Fitting a nanobody to a greasy patch ringed by charge

How does a small antibody domain hold a surface that is oily in the middle and charged at the rim? The target is a nuclear transport factor 2 family protein from Sphingomonadaceae. Its site offers Phe16, Phe23, Ala47, Tyr50, Leu53 and Ala54 as a greasy centre, with Asp17, Glu18, Asp21, Lys43, Glu44 and Arg51 close by and some exposed backbone at Ala58, Gly59 and Ile60. A binder must bury oily side chains without stranding polar groups. The binder here is a nanobody, which reaches its target mainly through three loops, CDR1, CDR2 and CDR3. Both chains are numbered sequentially.

Every structure and every shift in binding described here is a computed prediction; no experiment has confirmed any of them.

Target sequence: MADHYLELAKGFLRAFDEGSDVFALVTNDVEVMFPKWGIAKGKEGLAQLYRDLAPYLAGICHHPESFNILADGNRVCIAGVSSGRLADGRTWQPDGACMGQFCTWFTFEGALASRIWIYIDPDYADGTRDYYPWSR
Starting nanobody, the first parent sequence: QVQLVETGGGLVQAGGSLRLSCAASGNTYAVVAFGWFRQAPGKQRELVAAIRVGRPNDYADSVKGRFTISRDNTKGSVYLQMNSLKPEDTAVYYCAALPFNSPGDRFAYWGRGTQVTVSS

Here is the predicted structure of the unmutated complex.
């Protein structure tokens, strides 16, 4: 049922936010898309994505009260906002200039995620605001 | 889960050297840093040294120039070389691991510790 996969997707984000072992929640051949990095393939690819992110991103927390969720069979999209901290100490909050908007698309094979497509603006500290003429 | 086992502690005279080892096992895919912490009697646990992916190693001011953290990727072991030891270095030393996205940048996996005693 869609409720089952919805709970698996929410559980994934909770585990990620807690620093828990999300590698136990994915298939061996998982594909994870991340902006500017591309598609990480398999658990080794995902581990490399984490190592490449660690010098930039210290932590992120997804806010469940903000979630807008659509589920269709074994596919679930969760959209919402986040808060967090960059490795250099700068932070962002949902009520700030950068709301940490995200959309994450999950595909499950049984209880394990086989595809995770991550749609975010990775400029969490809003460091390029003046580059965009529509920024406020 | 990640398991961490420290070895190499013991008794040493002031001015001496000691090398601590930490064997890491289990699912270490998400680990992005290892650290050595120490806790002397009656004191709070403090970070001594950290080896972090993609960043320079980090050291407590009290050990800079005397201690060196390193990692053997072949064996999956983490080391703390402690030179010019002082009585104030006496403590239980803990190996710890930081998973990616740990809340508050907190080390989440801990060894049981190894005693280091530096005599005058």
């Amino acid at each position: 049922m869609a409720d089952h996969y919805l709970e698996l997707a929410k559980g994934f984000l909770r585990a990620f936010d807690e620093g828990s072992d999300v590698f136990a929640l994915v298939t061996n051949d998982v594909e994870v898309m991340f902006p500017k990095w591309g598609i990480a393939k398999g658990k080794e690819g995902l581990a490399q994505l984490y190592r490449d992110l660690a010098p930039y991103l210290a932590g992120i927390c997804h806010h469940p009260e903000s979630f807008n969720i659509l589920a269709d069979g074994n596919r679930v999209c969760i959209a919402g906002v986040s808060s967090g901290r960059l490795a250099d100490g700068r932070t962002w909050q949902p009520d700030g200039a950068c709301m940490g908007q995200f959309c994450t698309w999950f595909t499950f094979e049984g209880a394990l995620a086989s595809r995770i497509w991550i749609y975010i603006d990775p400029d969490y500290a809003d460091g390029t605001r003046d580059y965009y003429p529509w920024s406020r | 889960q990640v398991q961490l086992v420290e070895t190499g502690g013991g008794l040493v005279q002031a001015g001496g050297s000691l090398r601590l080892s930490c064997a890491a096992s289990g699912n270490t895919y998400a680990v992005v840093a290892f650290g050595w912490f120490r806790q002397a009697p009656g004191k709070q646990r403090e970070l001594v040294a950290a080896i972090r992916v993609g960043r320079p190693n980090d050291y407590a001011d009290s050990v800079k120039g005397r201690f060196t953290i390193s990692r053997d990727n072949t064996k999956g072991s983490v080391y703390l070389q402690m030179n010019s030891l002082k009585p104030e270095d006496t403590a239980v030393y803990y190996c710890a691991a930081l998973p990616f996205n740990s809340p508050g940048d907190r080390f989440a996996y801990w060894g049981r510790g190894t005693q280091v005693t530096v005599s005058s």

Each variant below changes the parent sequence, meaning the best design so far.

What happens when CDR1 takes Tyr29→Pro and CDR3 takes Pro99→Lys, trading an aromatic ring for a small rigid one and adding a positive charge?
Result: The variant falls far behind in the prediction, and the parent sequence stays. In the parent, Tyr29 lies against the target's Phe23, Lys43, Glu44 and Ala47, while Pro99 only grazes Gly19. With the edits, the model finds no reliable placement. Proline probably cannot cover what tyrosine covers, though the pair was not separated.

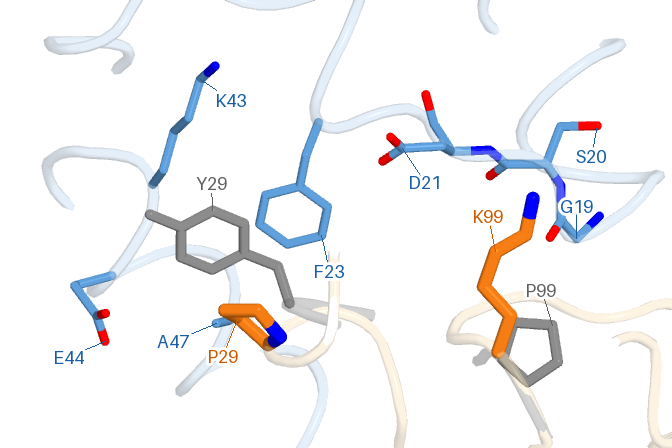
Close-up of Tyr29→Pro and Pro99→Lys laid onto the earlier design's pose, old side chains gray, new ones orange, and target residues including Phe23, Lys43, Glu44 and Ala47 blue. Throughout, dashed lines are the polar contacts of just the one model drawn; the text counts only contacts that most of the models share.

Can Asn101→Asp, in CDR3, swap a neutral amide for a negative charge of nearly the same size?
Result: It is a far poorer predicted binder, so Asn101 remains. The Asn101 side chain hydrogen-bonds to the target's backbone at Phe16 and Ile60 and touches Phe16 and Gly59. No dependable pose survives the edit. The likely reason is the new charge, which suits neither those bonds nor a neighbourhood containing the acidic Glu18.

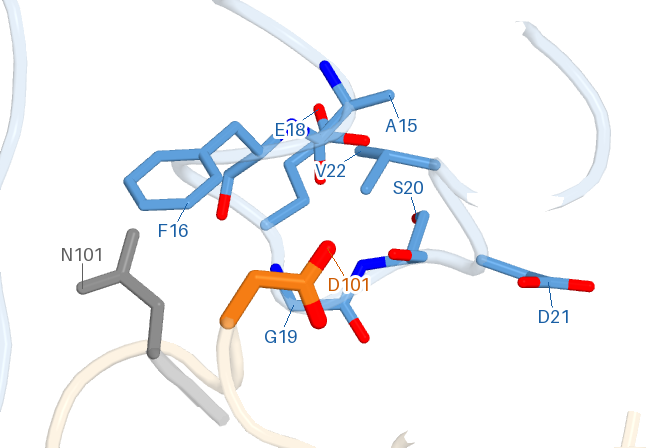
Close-up of Asn101→Asp laid onto the earlier design's pose, with target residues including Phe16, Glu18 and Asp21.

What if position 101 becomes long and positive, Asn101→Arg, while CDR2 takes Val53→Ser?
Result: The predicted effect is strongly negative, and neither edit is kept. Val53 rests on the target's Arg51, and Asn101 makes the backbone bonds just described; neither contact can be confirmed in the variant. Arginine is probably too bulky for the space asparagine fills, but this pair alone cannot assign the blame.

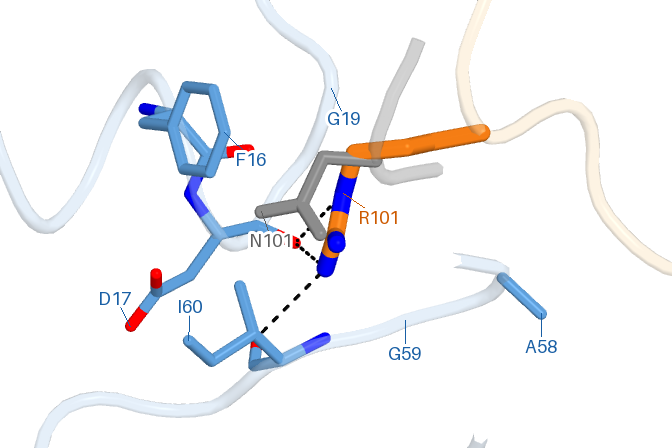
Close-up of Asn101→Arg, with target residues including Phe16, Asp17, Gly59 and Ile60.

Does an oily but non-aromatic side chain serve in CDR1, with Tyr29→Ile, alongside Gly104→Asn in CDR3?
Result: This variant ranks far lower, and the parent sequence is unchanged. Tyr29 spans Phe23, Lys43, Glu44 and Ala47 on the target; Gly104 has only a marginal touch on Arg85. The edited complex has no trustworthy pose. Isoleucine is greasy but lacks the ring and hydroxyl, which may matter beside both oily and charged neighbours. Asn104 could also contribute.

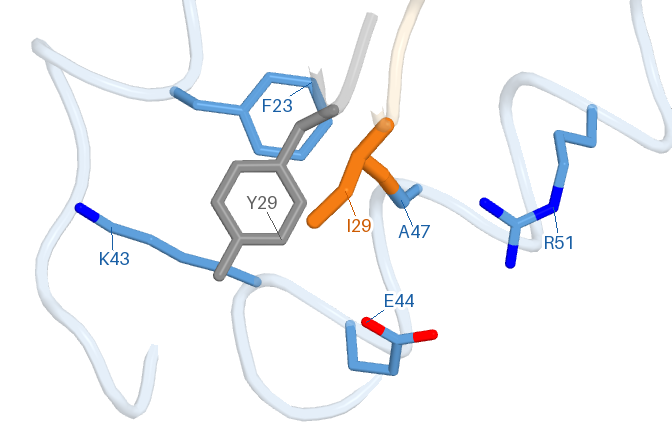
Close-up of Tyr29→Ile, with target residues Phe23, Lys43, Glu44, Ala47 and Arg51.

How does the design respond to Asn57→Pro, near the end of CDR2, together with Pro99→Leu in CDR3?
Result: The variant comes out ahead in the prediction, so Pro57 and Leu99 join the parent sequence. The contacts hardly explain it: position 57 has no steady target contact before or after, and residue 99 grazes Gly19 either way. Which edit helps is unknown.

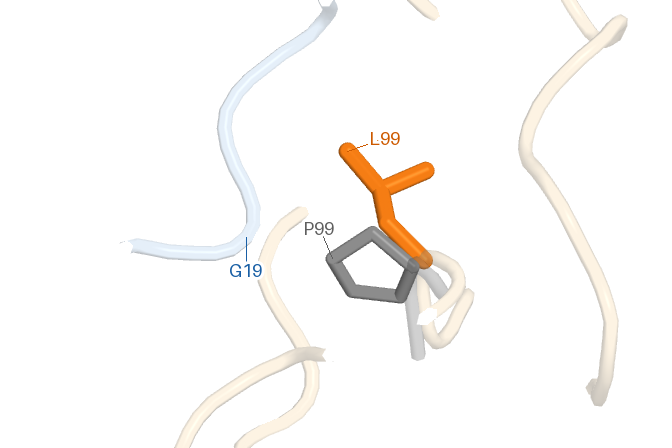
Close-up of Pro99→Leu, with the target's Gly19.

Is there room for more bulk, with Ala30→Tyr in CDR1 and Gly54→Met in CDR2?
Result: Binding is predicted to diminish greatly, and both edits are dropped. Ala30 is a small residue tucked against the target's Phe23 and Tyr50, and Gly54 lightly meets Pro55. After the edits the model cannot place the binder with confidence. Crowding is a plausible cause, at either position or both.

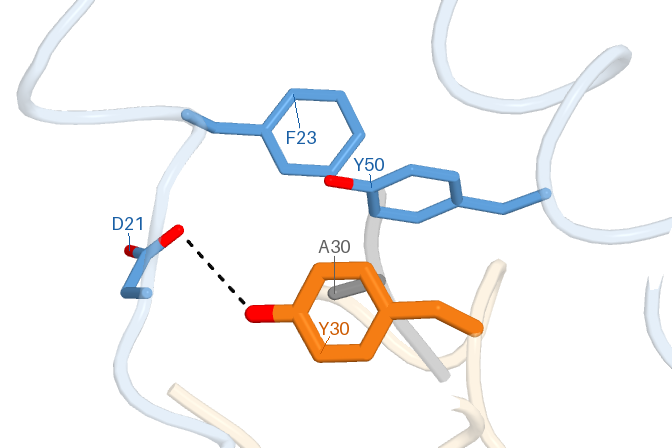
Close-up of Ala30→Tyr, with target residues Asp21, Phe23 and Tyr50.

Would Asn101→Gln, which keeps the amide but lengthens the side chain, do the same job in CDR3?
Result: No; it ranks far lower, and Asn101 stays. Asparagine's hydrogen bonds to the backbone of Phe16 and Ile60 are not recovered in any reliable pose. Since glutamine has the same polar group and no charge, the extra length is the likeliest problem. Asn101 seems to need the right size as well as the right polarity.

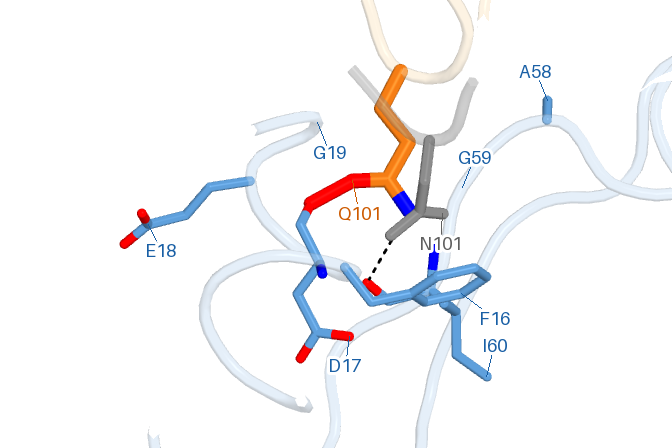
Close-up of Asn101→Gln, with target residues including Phe16, Gly59 and Ile60.

What remains if CDR3 loses two neighbouring side chains, Phe100→Gly and Asn101→Gly?
Result: The variant is a far poorer predicted binder, and the parent sequence holds. Phe100 fills the oily centre formed by the target's Phe16, Tyr50, Leu53 and Ala54, while Asn101 bonds to nearby backbone. Glycine can supply neither side chain, so losing the pose is unsurprising, though the two losses cannot be weighed separately.

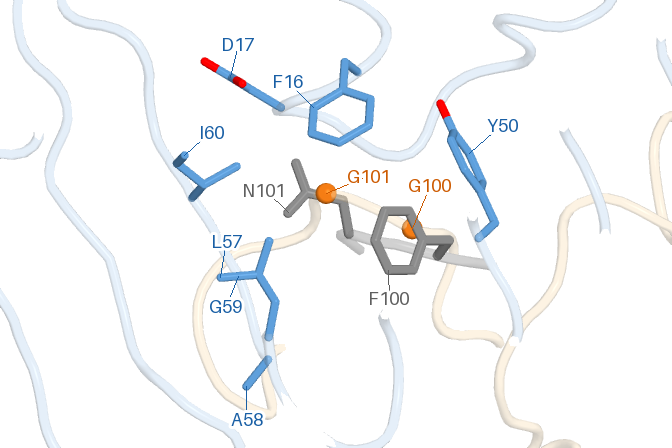
Close-up of Phe100→Gly and Asn101→Gly, with target residues including Phe16, Tyr50, Gly59 and Ile60.

Can the aromatic ring move one place along CDR1, with Tyr29→Met and Ala30→Phe?
Result: It comes out far behind in the prediction, and neither edit is carried forward. In the parent, Tyr29 covers Phe23, Lys43, Glu44 and Ala47, with little Ala30 beside Phe23 and Tyr50. The variant has no dependable pose. The inference is that an aromatic ring at 30 does not replace one at 29, where flexible methionine lacks tyrosine's ring and polar end.

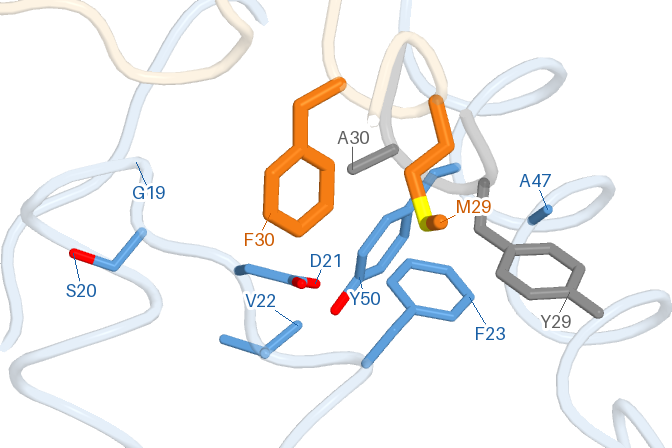
Close-up of Tyr29→Met and Ala30→Phe, with target residues including Phe23, Ala47 and Tyr50.

What does Val53→Ser do in CDR2 on its own, replacing an oily side chain with a small polar one?
Result: The predicted effect is close to neutral, and Val53 stays. Serine still rests on the target's Arg51, and the binder's Val32 gains contacts with Tyr50 and Arg51. Small side chains of either kind seem tolerable beside arginine. This also makes Asn101→Arg the likelier culprit in the earlier pairing.

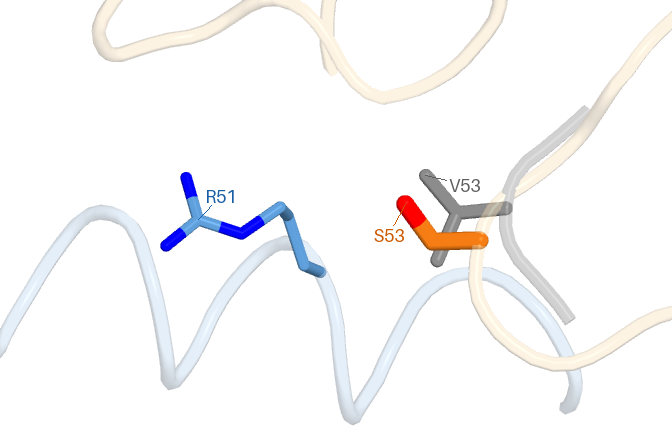
Close-up of Val53→Ser, with the target's Arg51.

Does Phe34→Ile, at the inner end of CDR1, matter when the residue faces away from the target?
Result: The variant ranks higher, and Ile34 enters the parent sequence. Neither phenylalanine nor isoleucine has a steady target contact, so the interface does not account for the gain. An indirect effect, such as better packing within the nanobody, is possible but not shown.

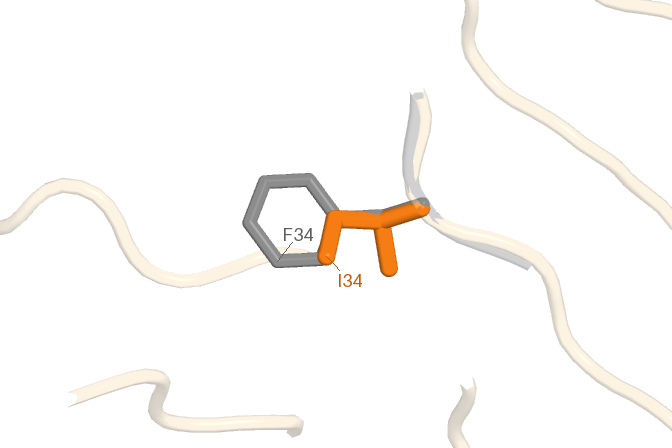
Close-up of Phe34→Ile, with no target residue near enough to be drawn.

How does Val53→Ser fare in this newer parent, now paired with Ala108→Thr in CDR3?
Result: It is predicted to bind about as well as the parent sequence, which therefore stays. Ser53 keeps the contact with Arg51, Val32 adds one with Tyr50, and position 108 has no steady target contact before or after. Little changes at the interface, in keeping with the flat outcome.

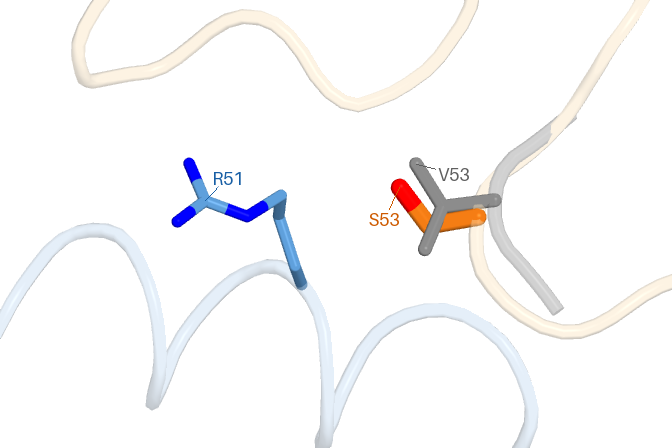
Close-up of Val53→Ser, with the target's Arg51.

What if Ala108→Thr is joined instead by Ala33→Gly in CDR1?
Result: This pair is predicted to boost binding, so Gly33 and Thr108 are carried forward. The contacts give no clear reason: position 33 has no steady target contact, Thr108 merely brushes Gly19, and a salt bridge between the binder's Asp105 and the target's Arg85 disappears. Ala108→Thr brought no gain beside Val53→Ser, which hints at Gly33, but Gly33 was not tested alone.

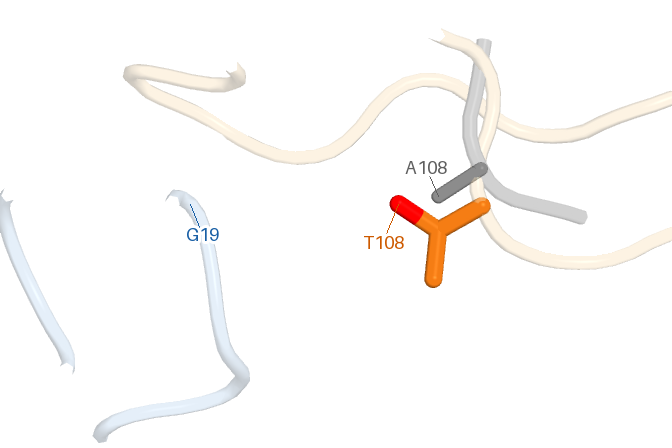
Close-up of Ala108→Thr, with the target's Gly19.

Is the small methyl group at position 30 of CDR1 needed, or will Ala30→Gly do?
Result: The variant neither gains nor loses appreciably in the prediction, and Ala30 stays. In the current parent, alanine rests on the target's Phe23; glycine keeps only a faint touch there. So small a methyl group probably contributes little.

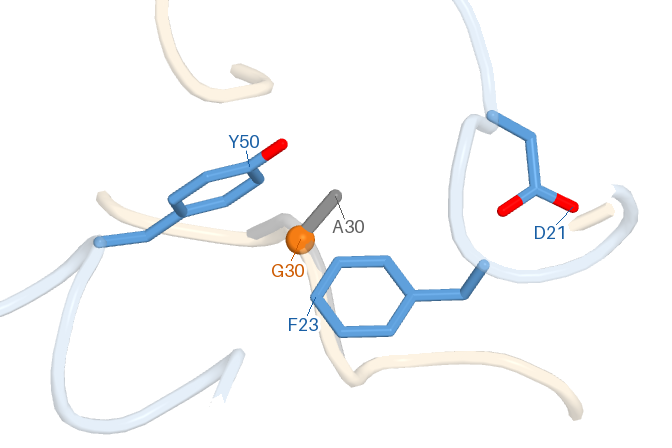
Close-up of Ala30→Gly, with target residues Asp21, Phe23 and Tyr50.

Could a larger aromatic fill the oily centre better, with Phe100→Trp in CDR3 and Gly54→Ala in CDR2?
Result: The predicted effect is strongly negative, and both edits are discarded. Phe100 sits among Phe16, Tyr50, Leu53 and Ala54 of the target, and Gly54 just meets Pro55. No reliable pose remains. Tryptophan may be too big for the space that suits phenylalanine, although Ala54 on the binder could share the blame.

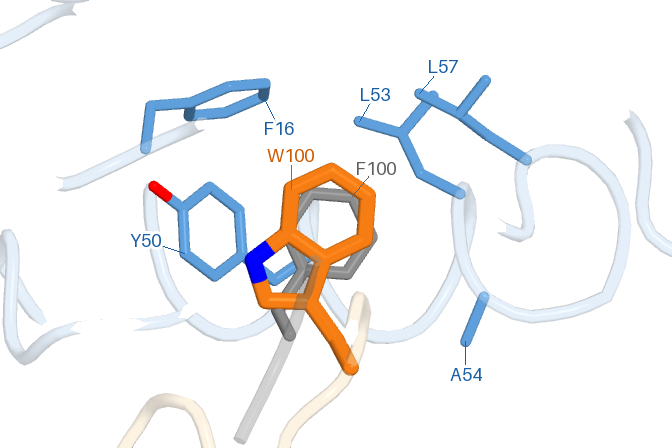
Close-up of Phe100→Trp, with target residues Phe16, Tyr50, Leu53, Ala54 and Leu57.

Do larger side chains help near the acidic rim, with Asn27→Tyr in CDR1 and Ser102→Arg in CDR3?
Result: The variant ranks far lower despite new contacts, and the parent sequence stays. Asn27 had hydrogen-bonded to the target's Asp21. Tyr27 instead leans on Asp21 and Phe23, with its own backbone bonding to the backbone of Phe23, and Arg102 covers Gly19. Ala30, however, loses Phe23. Perhaps the added bulk disturbs a fit that worked; more contact is not automatically better.

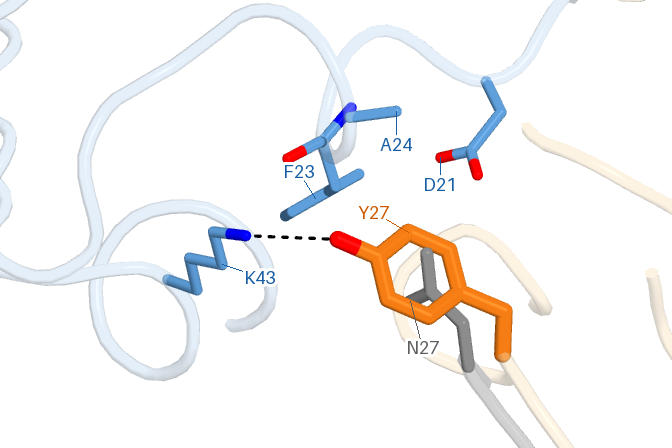
Close-up of Asn27→Tyr, with target residues Asp21, Phe23, Ala24 and Lys43.

Finally, can CDR3 accept Pro103→Gly with Asp105→Glu, one edit adding flexibility and the other lengthening an acid?
Result: It comes out behind, plainly but not drastically, and Pro103 and Asp105 remain. Pro103 had rested on the target's Glu18. Gly103 gives that up and makes a backbone hydrogen bond to Arg85, while Asn101 gains contact with Gly59; position 105 has no steady contact either way. Glycine's flexibility may cost something, but the pair was not split.

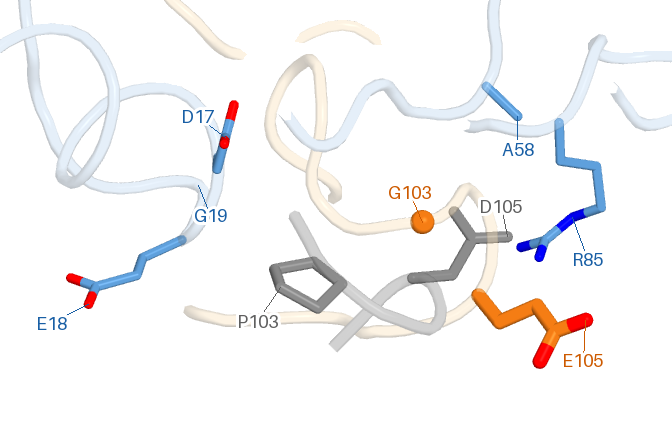
Close-up of Pro103→Gly and Asp105→Glu, with target residues including Glu18 and Arg85.

The best design is therefore the parent sequence that carries Gly33, Ile34, Pro57, Leu99 and Thr108, and it is predicted to be a far better binder than the starting nanobody.

Final sequence: QVQLVETGGGLVQAGGSLRLSCAASGNTYAVVGIGWFRQAPGKQRELVAAIRVGRPPDYADSVKGRFTISRDNTKGSVYLQMNSLKPEDTAVYYCAALLFNSPGDRFTYWGRGTQVTVSS

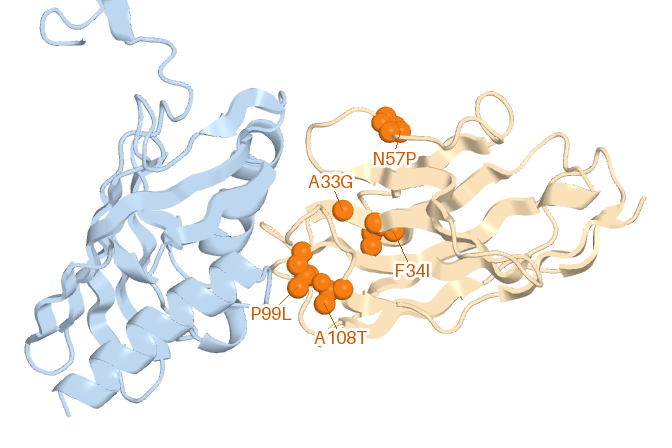
The whole final complex, target pale blue and binder pale orange, with the side chains that differ from the start as orange spheres.

What does this target want from a binder? The predictions favor a phenylalanine at 100 for the oily centre, since glycine and tryptophan both fail there, though each arrived with another edit. They favor asparagine at 101 most clearly: aspartate and glutamine each fail alone, so charge and extra length are both best avoided. Tyrosine at 29 looks valuable beside mixed oily and charged neighbours, as proline, isoleucine and methionine all accompany large losses, always in pairs. Position 30 should stay small: glycine is tolerated, while tyrosine and phenylalanine appear only in failing pairs. Position 53 accepts valine or serine against Arg51. Asn27, bonded to Asp21, and Pro103, against Glu18, are sensible to keep, with the doubt that paired edits leave. In the final model, the binder's Arg55 also bonds to the backbone of the target's Ala54 and rests on Ala87, but no edit tests it. The predicted gains all come from edits with little or no direct target contact, so the predictions favor preserving the central contacts and exploring the positions around them.